# Recognizing a loop and its flanking helix on a Bacillales group-specific protein

A site built from loops and a helix poses a mixed chemical problem. A binder must cover hydrophobic side chains while accommodating nearby charges and backbone groups that would otherwise bond to water. The target here, a group-specific protein from Bacillales, presents such a site to a 91-residue minibinder.

Target sequence: MEEFYGTEEYFEQKVSNCLSKDADEKKLSKIAAQLEYEIRHEFICHERIRKECLENLFEVCDRAISDKKNK

Starting binder: SIEDIFRFYLNKIESPDEREVFEVFYEAYLEVAKERGISPEKAEIYFAKVVKSFGLLSPFTYQYMKKEGMNPEEQREFLREYANEFLDALQ

Modelled complex:
């Protein structure tokens, strides 16, 4: 079952799918930027929902970068 | 019609709790649109533009309101704020 948009699980799936095919820090940066742009500029939502989505996205991206640096 | 759009997206939601969030949002949207004097034709066009985003985020929105401990009145007020932000962005 797919995770719901906005959750850490959803963003982790997006990042994980990207990295498993062709693990590349540059590709991760592109996906993260695209998702950030969607949340900030394309979605029309309550500002508290937007903030929570962004925090989840950033947390997942920070974790992915940290994991990659640790090997 | 706006009701047709609403029911199309509502039928895609399987969770009863998430359906209730969408129903409350729909009622709030209609109230806010009426308060702003938005014509029925424009209200439908705006709703069509926002419903994809809201439908996509409604499970997350439900979890957020539950996490914040909102009672039904607080949920309704939050969803009215949500509708106002939609219309602010589109107008």
């Amino acid at each position: 079952m797919e995770e719901f948009y906005g959750t850490e699980e959803y963003f982790e799936q997006k990042v994980s799918n990207c990295l498993s095919k062709d693990a590349d820090e540059k590709k991760l940066s592109k996906i993260a930027a695209q998702l950030e742009y969607e949340i900030r500029h394309e979605f029309i939502c309550h500002e508290r929902i937007r903030k929570e989505c962004l925090e989840n996205l950033f947390e997942v991206c920070d974790r992915a970068i940290s994991d990659k640096k640790n090997k | 019609s706006i009701e047709d759009i609403f029911r199309f997206y509502l039928n895609k939601i399987e969770s009863p709790d998430e359906r209730e969030v969408f129903e409350v949002f729909y009622e709030a949207y209609l109230e806010v649109a009426k308060e702003r004097g938005i014509s029925p034709e424009k209200a439908e066009i705006y709703f069509a533009k926002v419903v994809k985003s809201f439908g996509l985020l409604s499970p997350f929105t439900y979890q957020y309101m539950k996490k914040e401990g909102m009672n039904p009145e607080e949920q309704r007020e939050f969803l009215r704020e949500y509708a106002n932000e939609f219309l602010d962005a589109l107008q």

On the target, one loop carries F4 to T7, another carries E42 to H46, and the adjoining helix supplies E47, R48, I49, E52 and C53. The binder meets them with its third and fourth helices. All structures and binding changes described here are computed predictions, not laboratory measurements. Each mutant is made from, and compared with, the best design so far, called the parent sequence.

## 1. Y82F and E85V

In binder helix 4, Y82 rests against target C45, H46 and I49. E85 touches target H46 and hydrogen-bonds to the backbone of E47, close to that residue's like charge. The mutant's predicted engagement with the target remains about steady, and the parent sequence is kept.

F82 retains the same partners, suggesting that the hydroxyl is dispensable. V85 only grazes the target, while binder A89 gains contact with target I44. Relief of charge repulsion may offset the lost hydrogen bond.

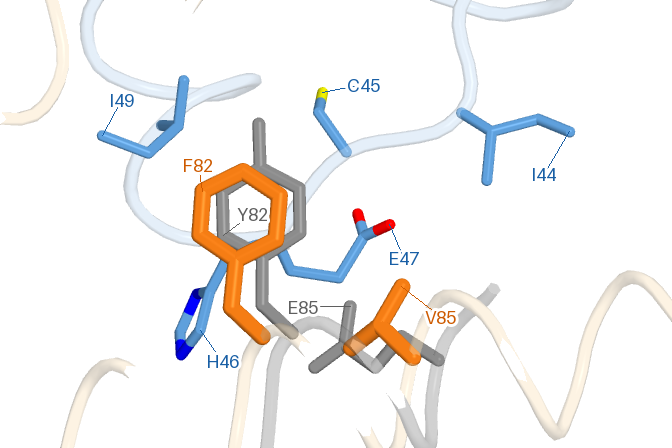
Y82F and E85V beside target I44 to E47 and I49, with old side chains gray, new ones orange and target residues blue. The close-ups each come from a single predicted structure, whose polar contacts are dashed; the text follows the consensus of the predictions, so the two can differ.

## 2. G55V and L56M

In binder helix 3, G55 makes no lasting target contact, and L56 lies against target Y5 and F43. The pair is expected to strengthen the complex, and both mutations enter the parent sequence.

M56 keeps both aromatic partners, V55 stays off the target, and binder F60 and Q63 now reach target F4. Flexible methionine may fit better, or replacing glycine may steady the helix.

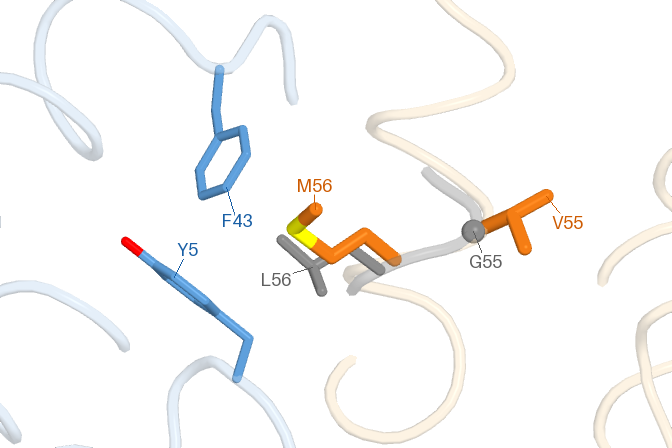
L56M and G55V with target Y5 and F43.

## 3. V50Y and F78N

Binder V50 touches target I44, while F78 covers target H46, R48 and I49. The prediction places this mutant far below the parent sequence.

No reliable bound arrangement emerges. Asparagine probably cannot replace the broad nonpolar face of phenylalanine, and tyrosine may crowd target I44.

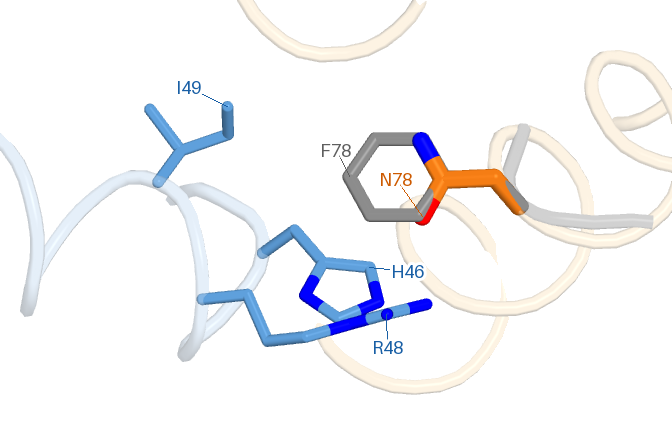
F78N, laid onto the parent's pose, near target H46, R48 and I49.

## 4. F60Y and E81D

Binder F60 sits among target F4, G6, T7, I49, E52 and C53. E81 hydrogen-bonds to target H46 and forms a salt bridge with R48. With these mutations, the modelled complex seems much more loosely bound.

The binder's placement becomes uncertain. Although both changes are conservative, an added hydroxyl may not fit the enclosed space at position 60, and aspartate may fall short of glutamate's partners.

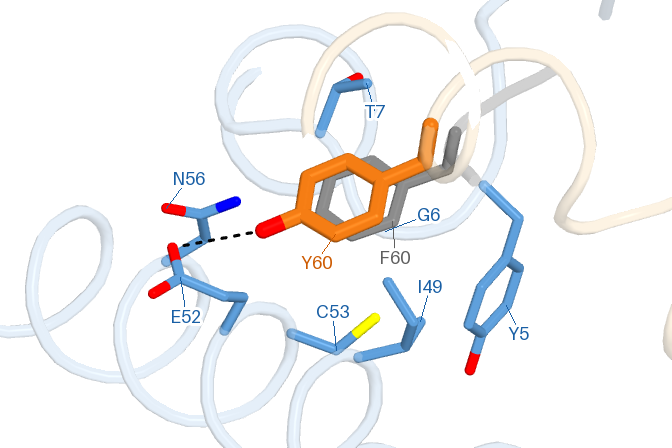
F60Y among target Y5, G6, T7, I49, E52 and C53.

## 5. P59F and F78N

Binder P59 leans on target F4, and F78 lies over target H46, R48 and I49. Given these mutations, the model expects greatly diminished binding.

The complex has no dependable geometry. F78N is shared with mutant 3, which casts suspicion on losing that ring, although a bulky residue at 59 could also contribute.

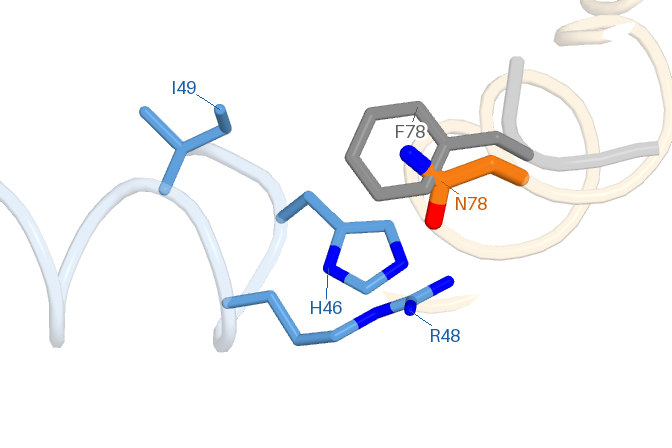
F78N in this mutant, superimposed on the parent's pose, with target H46, R48 and I49.

## 6. L57W, E81N and F86M

Binder L57 nestles against target Y5, F43 and C45, E81 pairs with target H46 and R48, and F86 touches target I44. Predicted binding trails that of the parent sequence by a wide margin.

The model cannot place the binder with confidence. Tryptophan may overfill the leucine's space, and neutral asparagine cannot form a salt bridge, but the three effects are not separable.

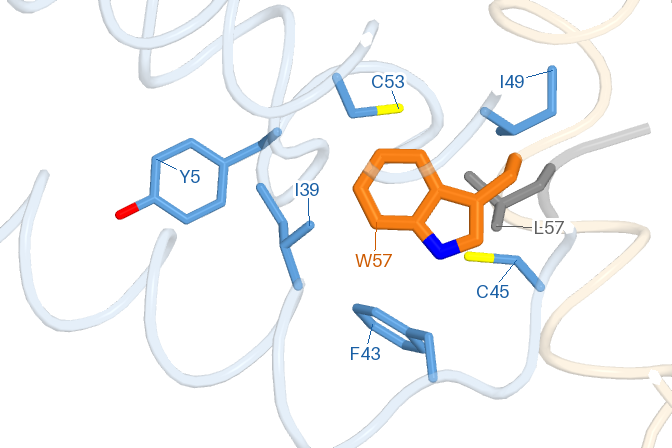
L57W with target Y5, F43, C45, I49 and their neighbours.

## 7. F86Q

F86, in binder helix 4, contacts only target I44. The mutant's predicted engagement intensifies greatly, and F86Q is carried forward.

Q86 still touches target I44 and also hydrogen-bonds to its backbone. Binder S53 now does both as well. An amide can satisfy a loop's exposed backbone as a phenyl ring cannot, and removing the ring may let the serine approach.

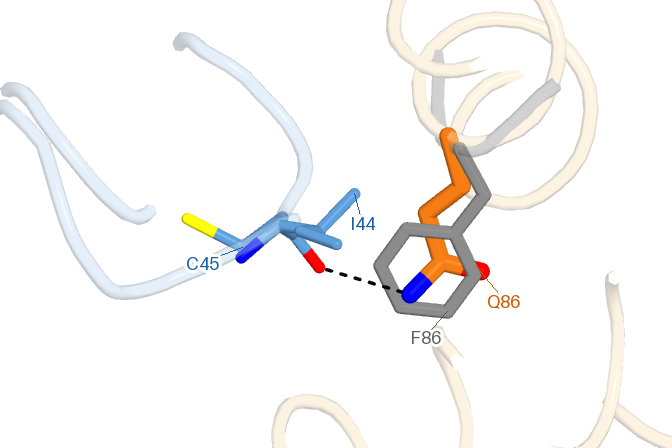
F86Q beside target I44 and C45.

## 8. Y64F and Q86I

Binder Y64 lies against target I49 and E52, while Q86 bonds to the target's I44 backbone. These mutations are expected to weaken the complex.

F64 adds contact with target R48, which also gains a salt bridge from binder E68. I86 still touches target I44, but the backbone bonds from binder positions 86 and 53 both disappear. That loss probably outweighs the gains.

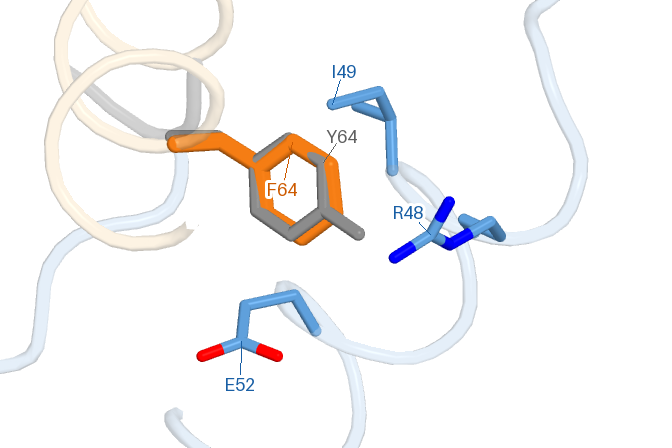
Y64F with target R48, I49 and E52.

## 9. L57F and F78E

Binder L57 contacts target Y5, F43 and C45, and F78 contacts target H46, R48 and I49. The calculation ranks this mutant far beneath the parent sequence.

No trustworthy pose results. Glutamate could in principle pair with target R48, but would put a charge beside nonpolar I49. Phenylalanine at 57, like tryptophan, may be too bulky.

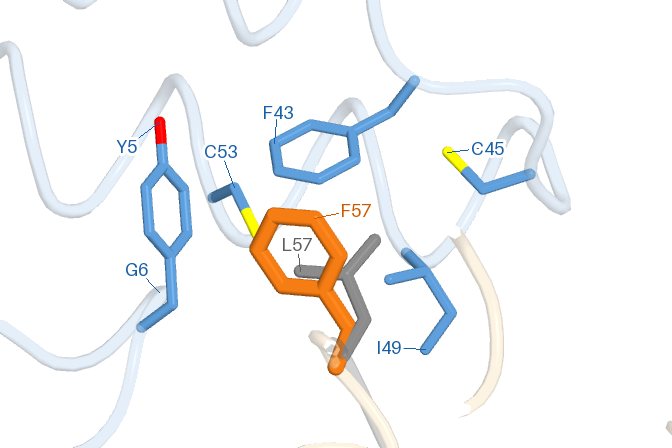
L57F, overlaid on the parent's pose, near target Y5, F43, C45 and I49.

## 10. Y82I

In the current parent sequence, Y82 rests on target C45 and H46. With Y82I, the predicted complex seems far more loosely bound.

This single change leaves the binding mode unresolved. Since phenylalanine is tolerated in mutant 1, the loop appears to need a flat aromatic face here, which branched isoleucine lacks.

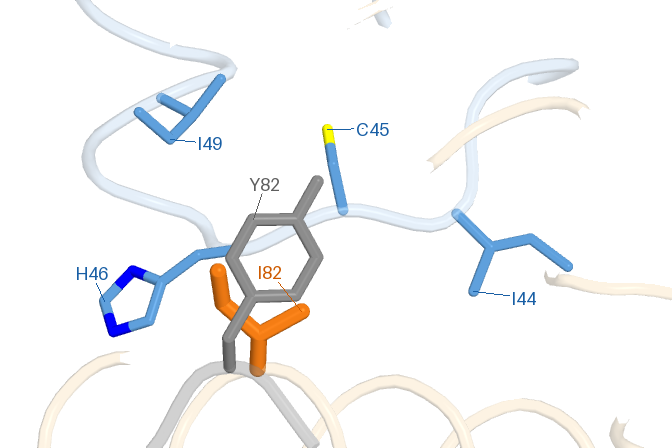
Y82I beside target I44, C45, H46 and I49.

## 11. S53Q and E85V

Binder S53 touches target F43 and I44 and bonds to the I44 backbone, while E85 bonds to the target's E47 backbone. For this pair, the model expects diminished binding.

Q53 bonds to the backbones of target E42 and I44, but binder Q86 loses its own bond and L57 leaves target C45. V85 gives up the bond to target E47. The longer glutamine may gain its contacts at its neighbours' expense.

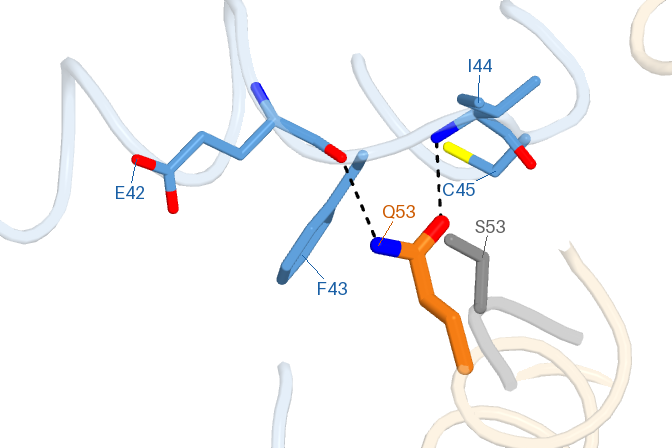
S53Q against target E42, F43, I44 and C45.

## 12. F60V, Q63V and Y64V

Along binder helix 3, F60 spans the target's first loop and helix, Q63 touches target F4, and Y64 meets target I49 and E52. Computed binding far surpasses that of the parent sequence, and all three valines are adopted.

V60 keeps every partner except target F4, V63 merely brushes target E52, and V64 adds target R48. Binder M56 forms a backbone-to-backbone hydrogen bond with target Y5, binder L57 reaches target I49, and binder E68 makes a salt bridge with target R48. Together, the smaller side chains may let the helix settle closer.

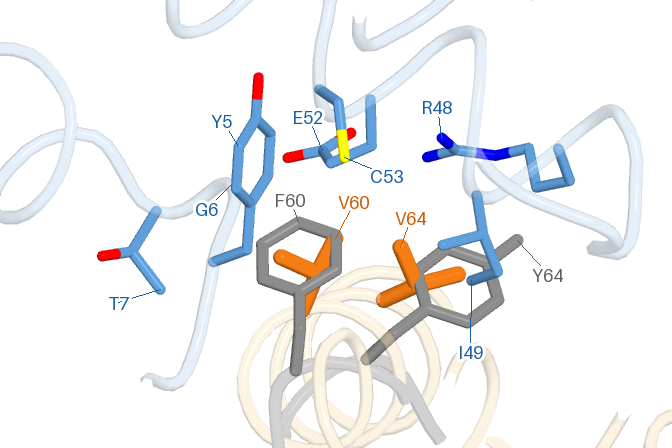
F60V and Y64V with target Y5 to T7, R48, I49, E52 and C53.

## 13. Y82R

Binder Y82 now covers target C45, H46 and I49. The mutant's predicted engagement fades sharply.

No well-defined complex is found. Arginine replaces the ring with a flexible, charged chain that is probably costly to bury against this patch.

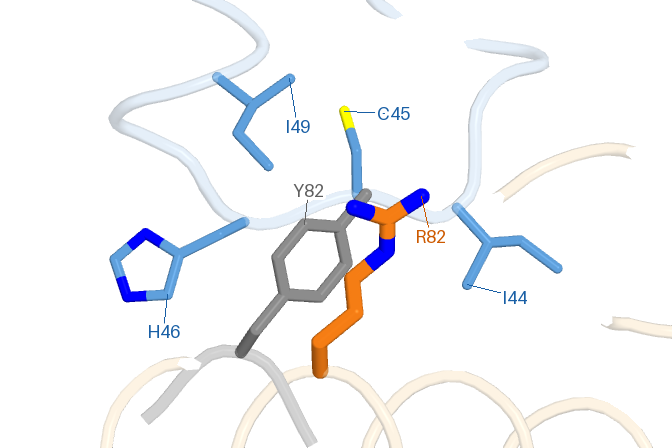
Y82R near target I44, C45, H46 and I49.

## 14. K12H and S58L

Binder K12, in helix 1, and S58, in helix 3, each only skim target F4. The mutations are expected to weaken the complex.

Neither new residue holds a target contact, and the backbone bond between binder M56 and target Y5 is lost. An indirect shift is plausible, but the contacts do not reveal its cause.

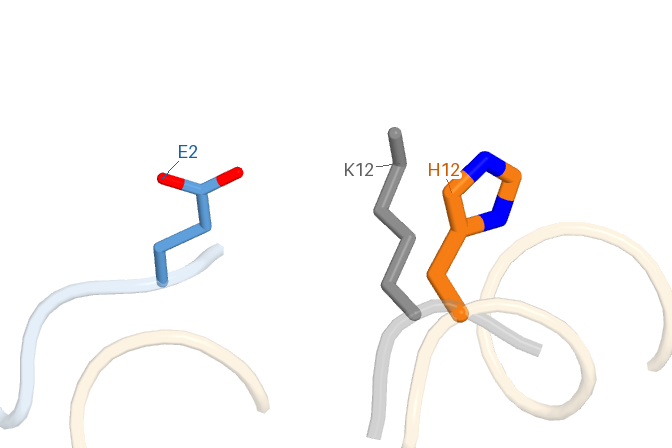
K12H with target E2.

## 15. K49G

K49, in binder helix 3, makes only glancing contact with target I44. The prediction puts K49G below the parent sequence.

G49 has no stable target contact. Binder M56 gains packing against target Y5, but S53 loses both its packing and its hydrogen bond with target I44. Glycine may loosen the helix one turn from that serine.

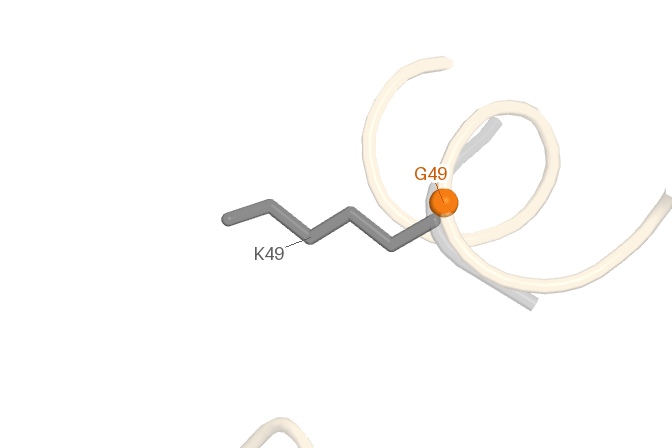
K49G, with no target residue close enough to be drawn.

## 16. Y82I, E85V and Q86Y

Binder Y82 covers target C45, H46 and I49, while E85 and Q86 bond to the backbones of target E47 and I44, respectively. With all three replaced, the modelled complex seems much less tightly bound.

I82 touches target H46 and I49, V85 meets C45, and Y86 lies on I44. Both backbone bonds vanish, and binder V50 and S53 release target I44. New packing by binder M56 and V63 apparently cannot compensate for the poorer hold on this loop.

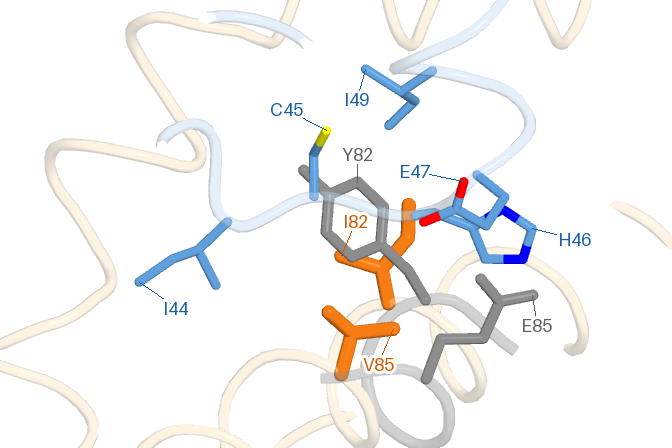
Y82I and E85V with target I44 to E47 and I49.

## 17. E23K, Y82I and E85V

E23, in binder helix 2, has no persistent target contact. Y82 lies on target C45, H46 and I49, and E85 bonds to the target's E47 backbone. Given these mutations, the model expects diminished binding.

I82 again misses target C45, V85 touches target I44 and C45, and binder V50 and S53 let go of I44. The decline is milder than in mutant 16, perhaps because Q86 remains. It is also milder than with Y82I alone, possibly because V85 covers some of the vacated surface, though E23K may contribute.

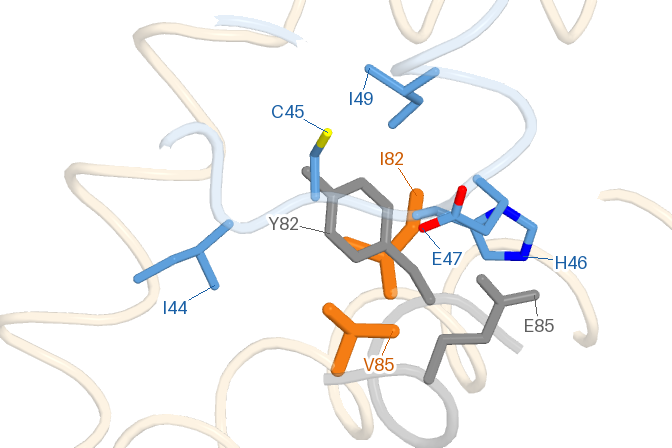
E85V and Y82I alongside target I44, C45, H46, E47 and I49.

## What the target asks of a binder

The best design is mutant 12, which carries G55V, L56M, F60V, Q63V, Y64V and F86Q. It ranks far above the start and has a confidently predicted interface.

Final binder: SIEDIFRFYLNKIESPDEREVFEVFYEAYLEVAKERGISPEKAEIYFAKVVKSFVMLSPVTYVVMKKEGMNPEEQREFLREYANEQLDALQ

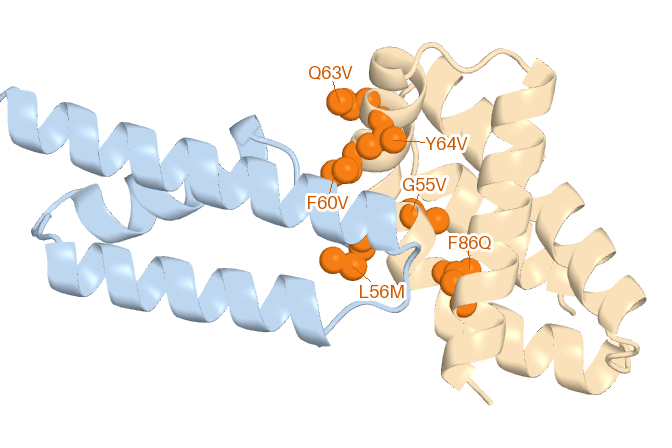
The final complex, with the target pale blue, the binder pale orange and side chains that differ from the start as orange spheres.

The predictions favor a nonpolar centre of carefully sized side chains. Binder L57 fits among target Y5, F43, C45 and I49, with M56 beside it, while compact V60 and V64 meet the target helix. Aromatic rings at binder positions 78 and 82 cover target H46 and I49. The evidence is firmest at 82, where single mutations isolate the effect.

Around this centre, the predictions favor hydrogen bonds to the target's loop backbones: from binder S53 and Q86 to target I44, and from the binder's M56 backbone to target Y5. The bond from binder E85 appears more expendable. At the rim, binder K67, E68 and E81 complement target E52, R48 and H46, respectively.

The clearest things to avoid are isoleucine or arginine at binder position 82, hydrophobic or aromatic residues at 86, and glycine at 49. Larger rings at 57 or 60 and polar residues at 78 also appear unfavorable, though they occur only alongside other mutations. Added contact elsewhere is not predicted to repay the loss of the bonds to the target's I44 backbone.